# Side-chain requirements of a minibinder against a Micrococcaceae thioredoxin

The surface covered by the binder centres on a strand and an adjoining loop, where aromatic side chains lie among charged ones, with helices on the flanks. It belongs to a thiol-disulfide isomerase/thioredoxin from Micrococcaceae, and the binder is a helical protein of 80 residues. Nothing here rests on measurement, since both the structures and the effects on binding are computed.

Target sequence: MTELSPVPAGHGDPLRAAAVVLVTSRECSACRAAKPLVADVAAEFGVEAREARIEDHPELGPRMGAEIPVLVIDGVPRDFWVIDPARFRRLMAERAA

Starting binder sequence: SRRFQRKMKKLIAKVKSPEAKKAMEKFVKLRVRLYGIGVENPTVEEKAEFHALTAKVADLLGKEDPALEREFWAIVLEPN

Folding the sequences together gives this model.
């Protein structure tokens, strides 16, 4: 079963804690589907993916709460809500080149 | 907000592609219409339209210059 390790509370730069970070919340139903998708694609490209929960990183909530889940690659947000797997794979392929 | 719109206008001025500029202008209008102060929550269909337009803008900017796409996301998702 593929899971995303959480970025620990108190981390000073949660969006850069791993090559791929998914910003989530406990009350986010769309996050349930996004987590395994992100974990699978990240594993396909051999990079670490982590989950940054707004409950653990409250500074993210006001800026990103309406757009959760947010896909972040190398500290840059790239997608939100329903993560498009084809686009995600394209972005990862561009990163690897 | 006025800050969001000013930042986006400055970014649009850096963009060369007329197609990207047009998509960005549409994006700004749609975001203000759907997420402005006092506006009720967008419908599922409105969210899907906005998401597709956001992705289109991001792809057009990244094709022209990846730095433009990064700046776009910084304005859209990280206002601070």
């Amino acid at each position: 079963m593929t899971e995303l390790s959480p970025v620990p509370a108190g981390h000073g730069d949660p969006l850069r804690a791993a090559a791929v970070v998914l910003v989530t919340s406990r009350e986010c139903s769309a996050c349930r589907a996004a987590k395994p998708l992100v974990a699978d694609v990240a594993a396909e490209f051999g990079v670490e993916a982590r989950e940054a929960r707004i409950e653990d990183h409250p500074e993210l909530g006001p800026r990103m709460g309406a757009e959760i889940p947010v896909l972040v690659i190398d500290g840059v947000p790239r997608d939100f809500w329903v993560i498009d797997p084809a686009r995600f794979r394209r972005l990862m392929a561009e990163r690897a080149a | 907000s006025r800050r969001f719109q000013r930042k986006m206008k400055k970014l649009i001025a850096k963009v060369k592609s007329p197609e990207a500029k047009k998509a960005m202008e549409k994006f700004v209008k749609l975001r203000v219409r759907l997420y402005g102060i006092g506006v009720e929550n967008p419908t599922v269909e409105e969210k899907a339209e906005f998401h597709a337009l956001t992705a289109k803008v991001a792809d057009l900017l990244g094709k022209e210059d990846p730095a433009l796409e990064r700046e776009f996301w910084a304005i859209v998702l990280e206002p601070n």

Initially, helix 3 of the binder lies across target D79, F80 and W81, while helix 4 covers target V76, P77 and R78. Each design makes one substitution in the best design so far and is judged against it.

## Around target F80 and W81

T54W, in helix 3, is predicted to leave a weaker binder. The threonine rests against target F80, whereas the tryptophan cannot be placed with confidence. Its contacts are therefore uncertain, but an indole may simply be too large for the space, and threonine stays.

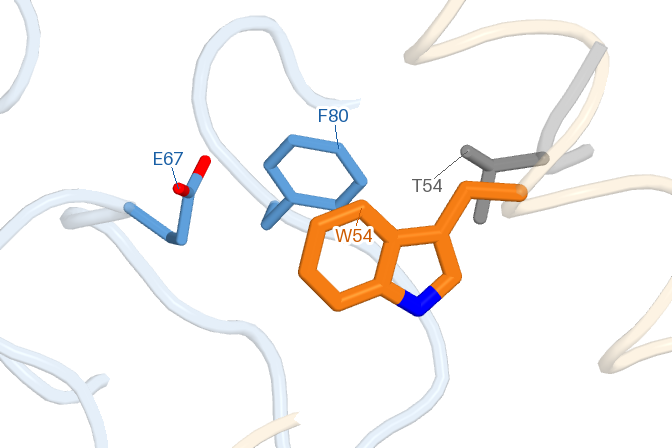
T54W beside target E67 and F80, with the old side chain in gray, the new one in orange and target residues in blue. Here and below, any dashes link polar atoms that lie close in one sampled model; some don't hold up in repeat predictions, and the text doesn't count them.

The P42M substitution greatly boosts predicted affinity and is carried forward. The proline, in the loop before helix 3, has no stable contact with the target, while methionine reaches target W81. Binder Y35 also gives up its packing against W81 and forms a hydrogen bond to target E67. The new methionine contact need not be the cause, because removing proline also frees the backbone and may let the loop settle differently.

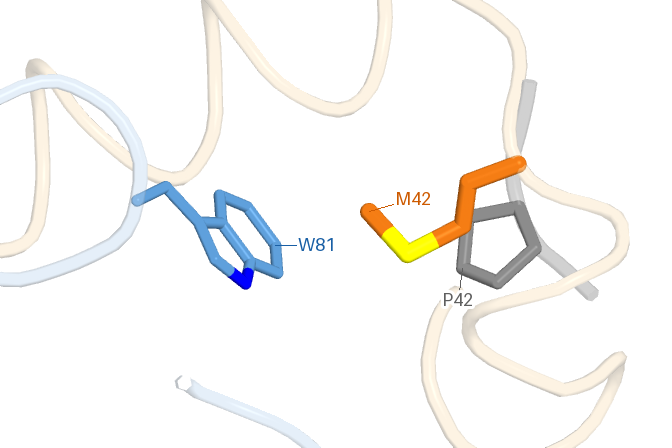
P42M with target W81.

With F50L in place, the modelled binder appears to match the best design so far. The phenylalanine in helix 3 touches both target F80 and W81. Leucine keeps only W81, which binder V39 now also packs against, perhaps offsetting the loss. F50 is retained.

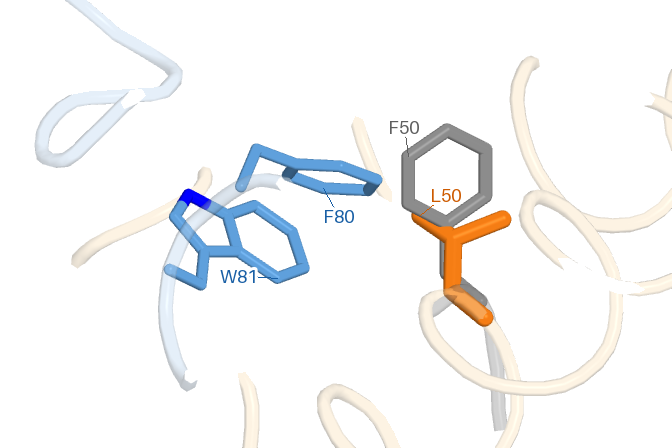
F50L with target F80 and W81.

V39M undermines the computed interaction and is set aside. This loop valine only grazes target A66 and W81, and methionine packs against both. The added contacts, including one between binder L77 and target M64, do not explain the decline, although ordering a long, flexible side chain may carry a cost.

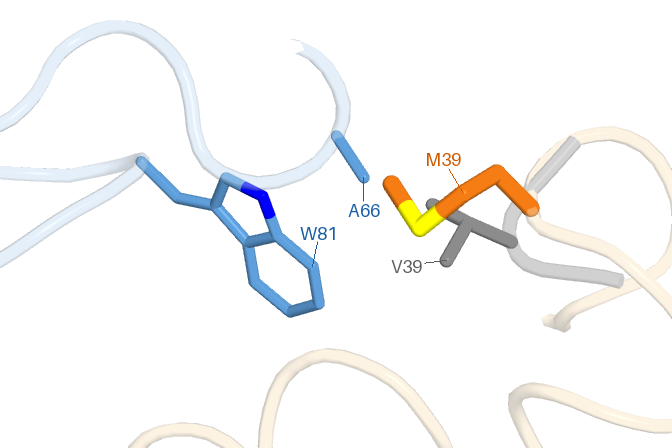
V39M with target A66 and W81.

M42I is expected to give an equally good binder, and methionine is kept. Isoleucine loses the contact with target W81, while binder V39 gains one. This suggests that the earlier improvement owes more to the departure of proline than to methionine itself.

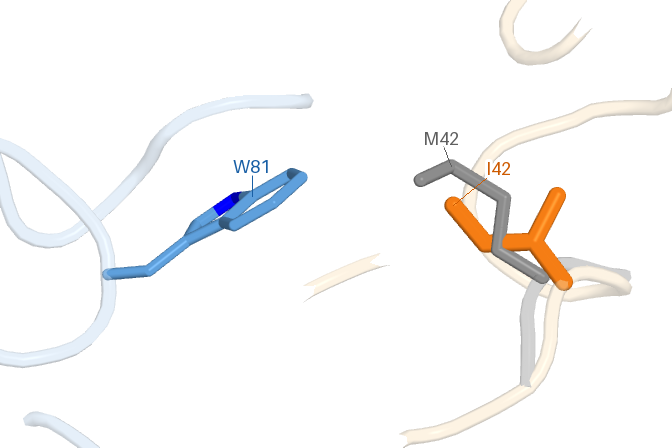
M42I with target W81.

## The binder's C-terminal region near target R63

The P79D substitution spares predicted affinity but is not adopted. Proline in the binder's tail lies against target P62 and R63, whereas aspartate finds no lasting partner. The neighbouring binder N80 gains hydrogen bonds to the backbone of target R63 and to target E67, so polar contacts may make up for the lost packing.

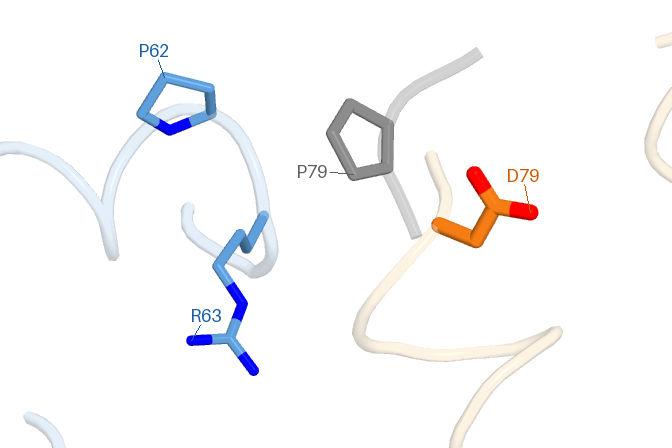
P79D with target P62 and R63.

With L77F in helix 4, the binder is predicted to outbind the best design so far. Leucine contacts target E67 and P77. Phenylalanine keeps both, extends to target M64 and V70, and makes a hydrogen bond through its backbone to target R63, while binder W73 gains contact with target V76. The broader ring plausibly fills this largely nonpolar patch more completely, and L77F is carried forward with P42M.

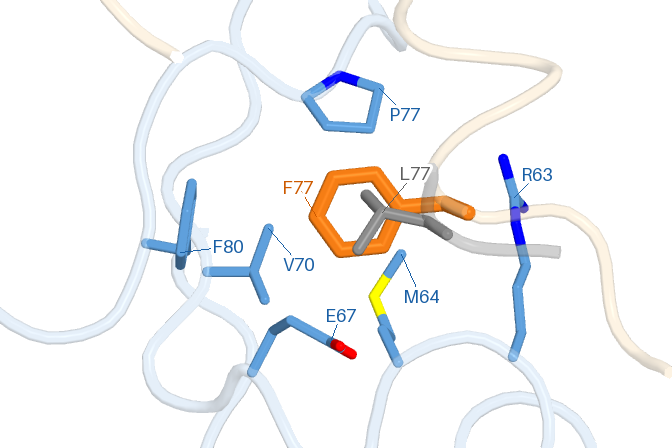
L77F with target R63, M64, E67, V70, P77 and F80.

## Helix 3 opposite target R87

Owing to A58Y, the modelled interaction is weakened. Alanine scarcely reaches target R87, and tyrosine packs against it. No lost contact accounts for the result, though a bulky ring may sit poorly beside an arginine that also serves as a salt-bridge partner for the binder. A58 remains.

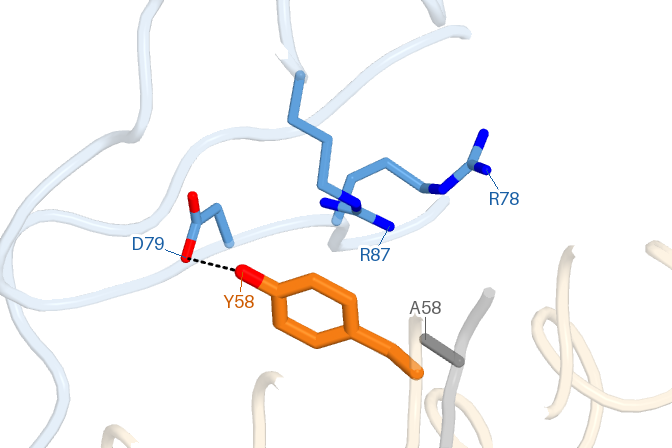
A58Y with target R78, D79 and R87.

A55L yields a stronger binder in the predictions. This alanine is likewise at the limit of contact with target R87, and leucine packs against both R87 and target D79. Charged side chains have hydrocarbon segments, and leucine probably covers these from a favourable angle. The best design so far now carries P42M, L77F and A55L.

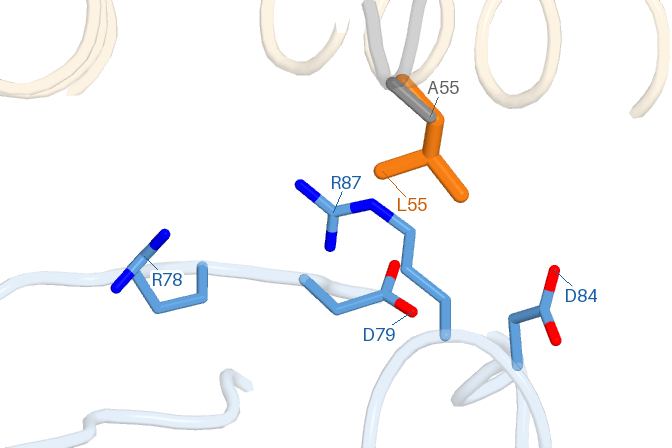
A55L with target R78, D79, D84 and R87.

## Helix 3 along target D79 to V82

The K47G substitution has little effect on computed affinity. Lysine lies against target W81, which glycine hardly touches. That contact seems to contribute little, but with nothing gained the lysine stays.

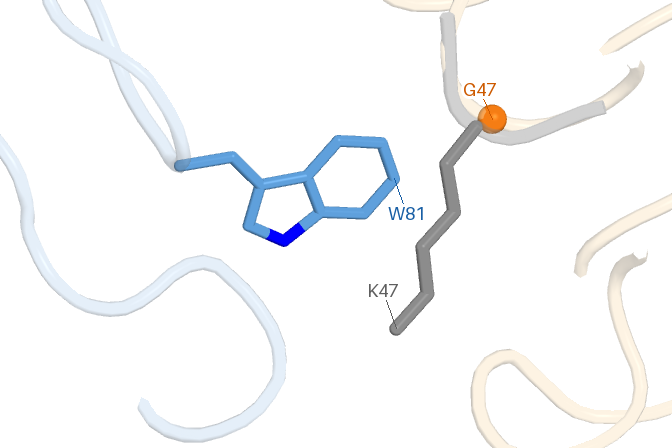
K47G with target W81.

With F50M, the binder is predicted to perform about as well as the best design so far. Like leucine, methionine holds target W81 and loses target F80. Elsewhere, binder R31 forms a salt bridge with target E67 and binder M42 comes away from W81. An aromatic ring appears unnecessary at position 50, although phenylalanine is again kept.

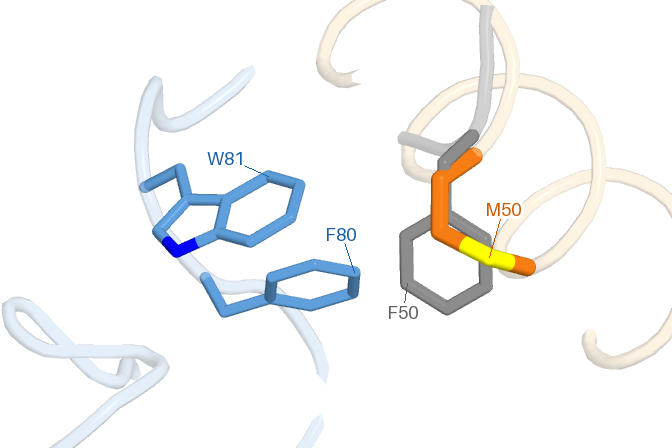
F50M with target F80 and W81.

The modelled interaction is undisturbed by H51R. Histidine forms hydrogen bonds to target D79 and to the backbone of target F80 and V82, and packs against F80 and W81. Arginine preserves the backbone bonds and the packing, pairs with D79 through a salt bridge and also leans on V82. Both residues seem to satisfy the same polar site, and histidine is retained.

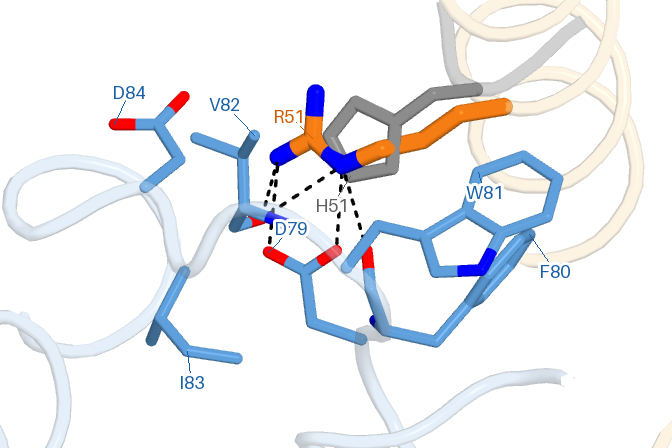
H51R with target D79, F80, W81, V82, I83 and D84.

## Helix 4 and the edges of the interface

F77G is expected to weaken the binder and is rejected. Glycine loses the packing against target M64, E67, V70 and P77, and the backbone hydrogen bond to target R63 dwindles to a marginal contact. Binder W73 also parts from target F80. Predicted binding rises from leucine to phenylalanine and falls with glycine, consistent with a patch that rewards nonpolar bulk, though glycine may also loosen the helix.

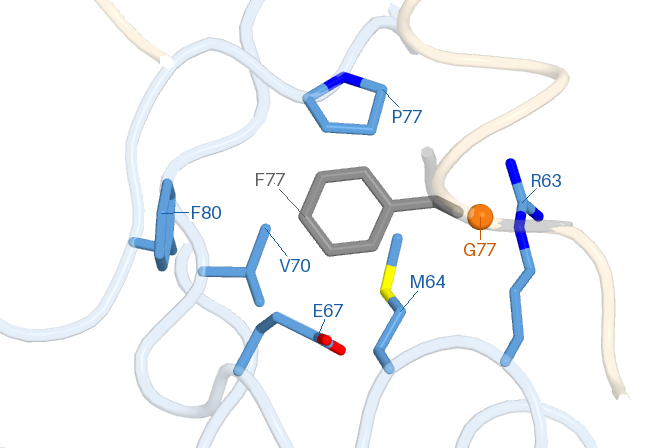
F77G with target R63, M64, E67, V70, P77 and F80.

The K47M substitution leaves predicted affinity essentially unchanged and is not taken up. Methionine rests on target W81 as lysine does. Together with the glycine variant, this implies that neither charge nor length matters much here.

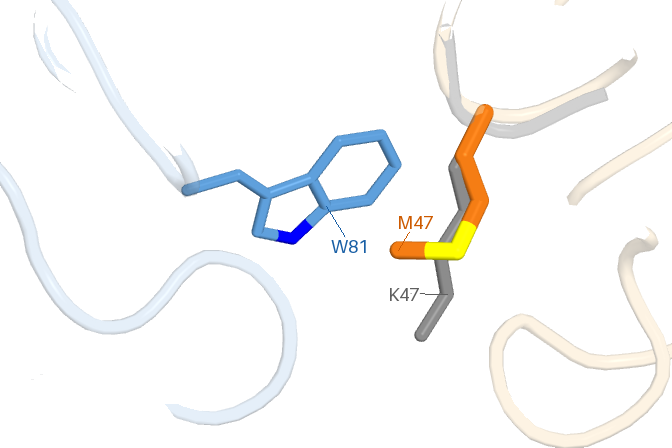
K47M with target W81.

With P79D, now in a background containing F77 and L55, the modelled binder appears to equal the best design so far. Proline packs against target R63, while aspartate only brushes target P62 and R63. Binder N80 gains no hydrogen bonds this time, so the proline contact may be dispensable even without compensation. P79 stays.

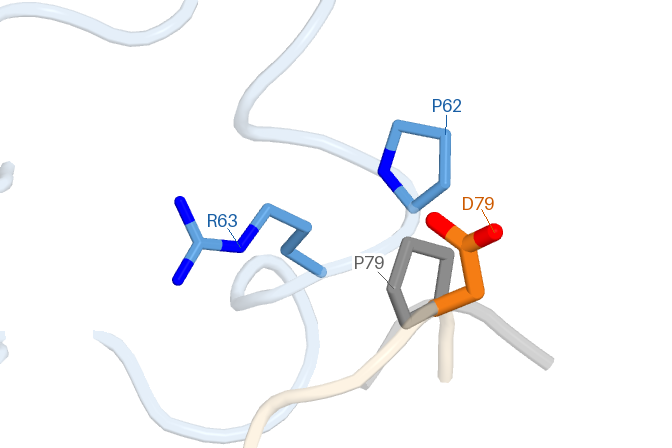
P79D with target P62 and R63.

M42A leaves the computed interaction about as strong as before, and methionine remains. Alanine has no persistent contact with the target, and binder V39 shifts its packing from target A66 to target W81. Methionine, isoleucine and alanine all serve, which supports the inference that proline is the liability at this position and that V39 can cover W81 instead.

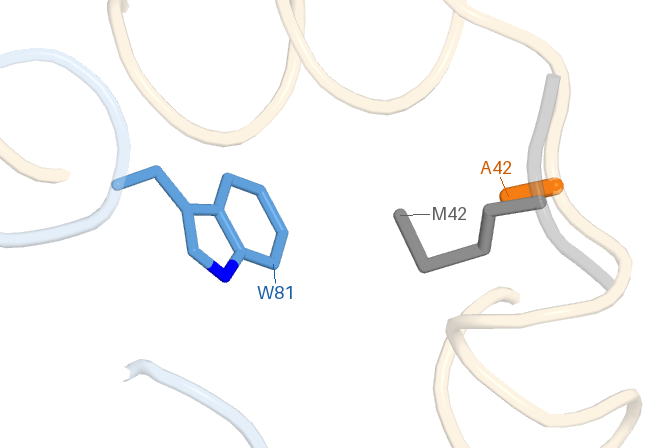
M42A with target W81.

W73V produces a binder predicted to be weaker. The tryptophan in helix 4 spans target V76, P77, R78 and F80 and forms a hydrogen bond to the backbone of P77. Valine retains only the packing against P77. It offers neither the broad face nor the NH donor of an indole, which probably explains the loss, and W73 is kept.

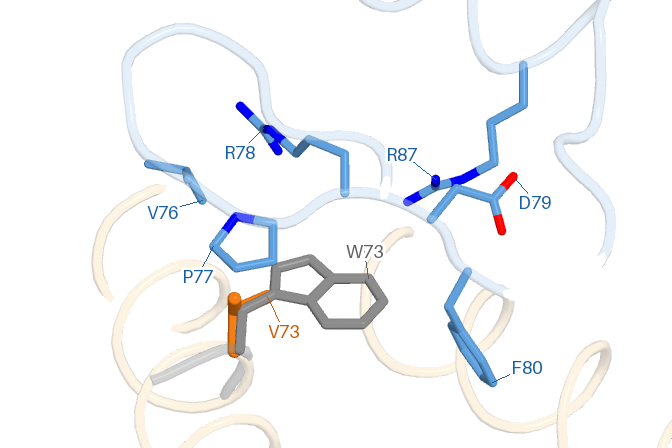
W73V with target V76, P77, R78, D79, F80 and R87.

The N80Q substitution preserves predicted affinity and is not carried forward. At the binder's C terminus, asparagine and glutamine each make only glancing contact with target P62, so lengthening the amide side chain presumably changes little.

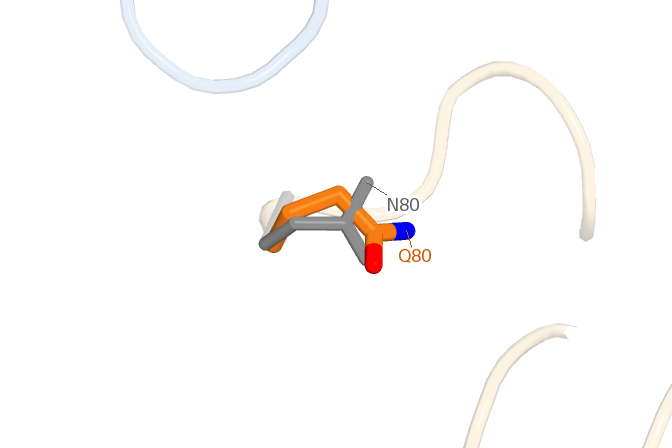
N80Q, with no target residue near enough to be drawn.

## The interface as a whole

The best design overall combines P42M, A55L and L77F. It is predicted to bind far better than the starting design, and its interface is modelled with confidence.

Final binder sequence: SRRFQRKMKKLIAKVKSPEAKKAMEKFVKLRVRLYGIGVENMTVEEKAEFHALTLKVADLLGKEDPALEREFWAIVFEPN

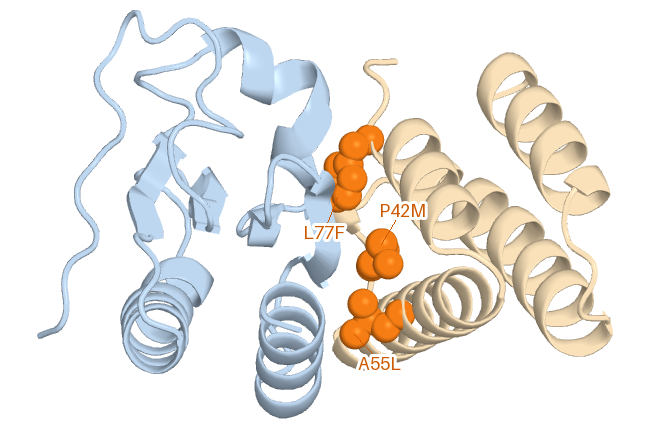
The final complex, with the target in pale blue, the binder in pale orange and the side chains that differ from the start as orange spheres.

The predictions favour large aromatic residues on binder helix 4: tryptophan at 73 across the target strand from V76 to F80, and phenylalanine at 77 against target M64, V70 and P77. On helix 3 they favour leucine at 55 beside target D79 and R87. They accept either histidine or arginine at 51 to bond with target D79 and the nearby backbone, and phenylalanine, leucine or methionine at 50 against target W81. Binder D59 forms salt bridges with target R87 and R90, and binder E69 with target R78 and R87, although no substitution tests their importance.

Binder positions 47, 79 and 80 tolerate the alternatives examined, as does 42 once its proline is gone. The predictions disfavour that proline, small side chains at 73 and 77, and the added bulk of methionine at 39, tryptophan at 54 or tyrosine at 58. On this surface, a larger side chain is expected to help only at particular positions, and additional contact alone is a poor guide to which.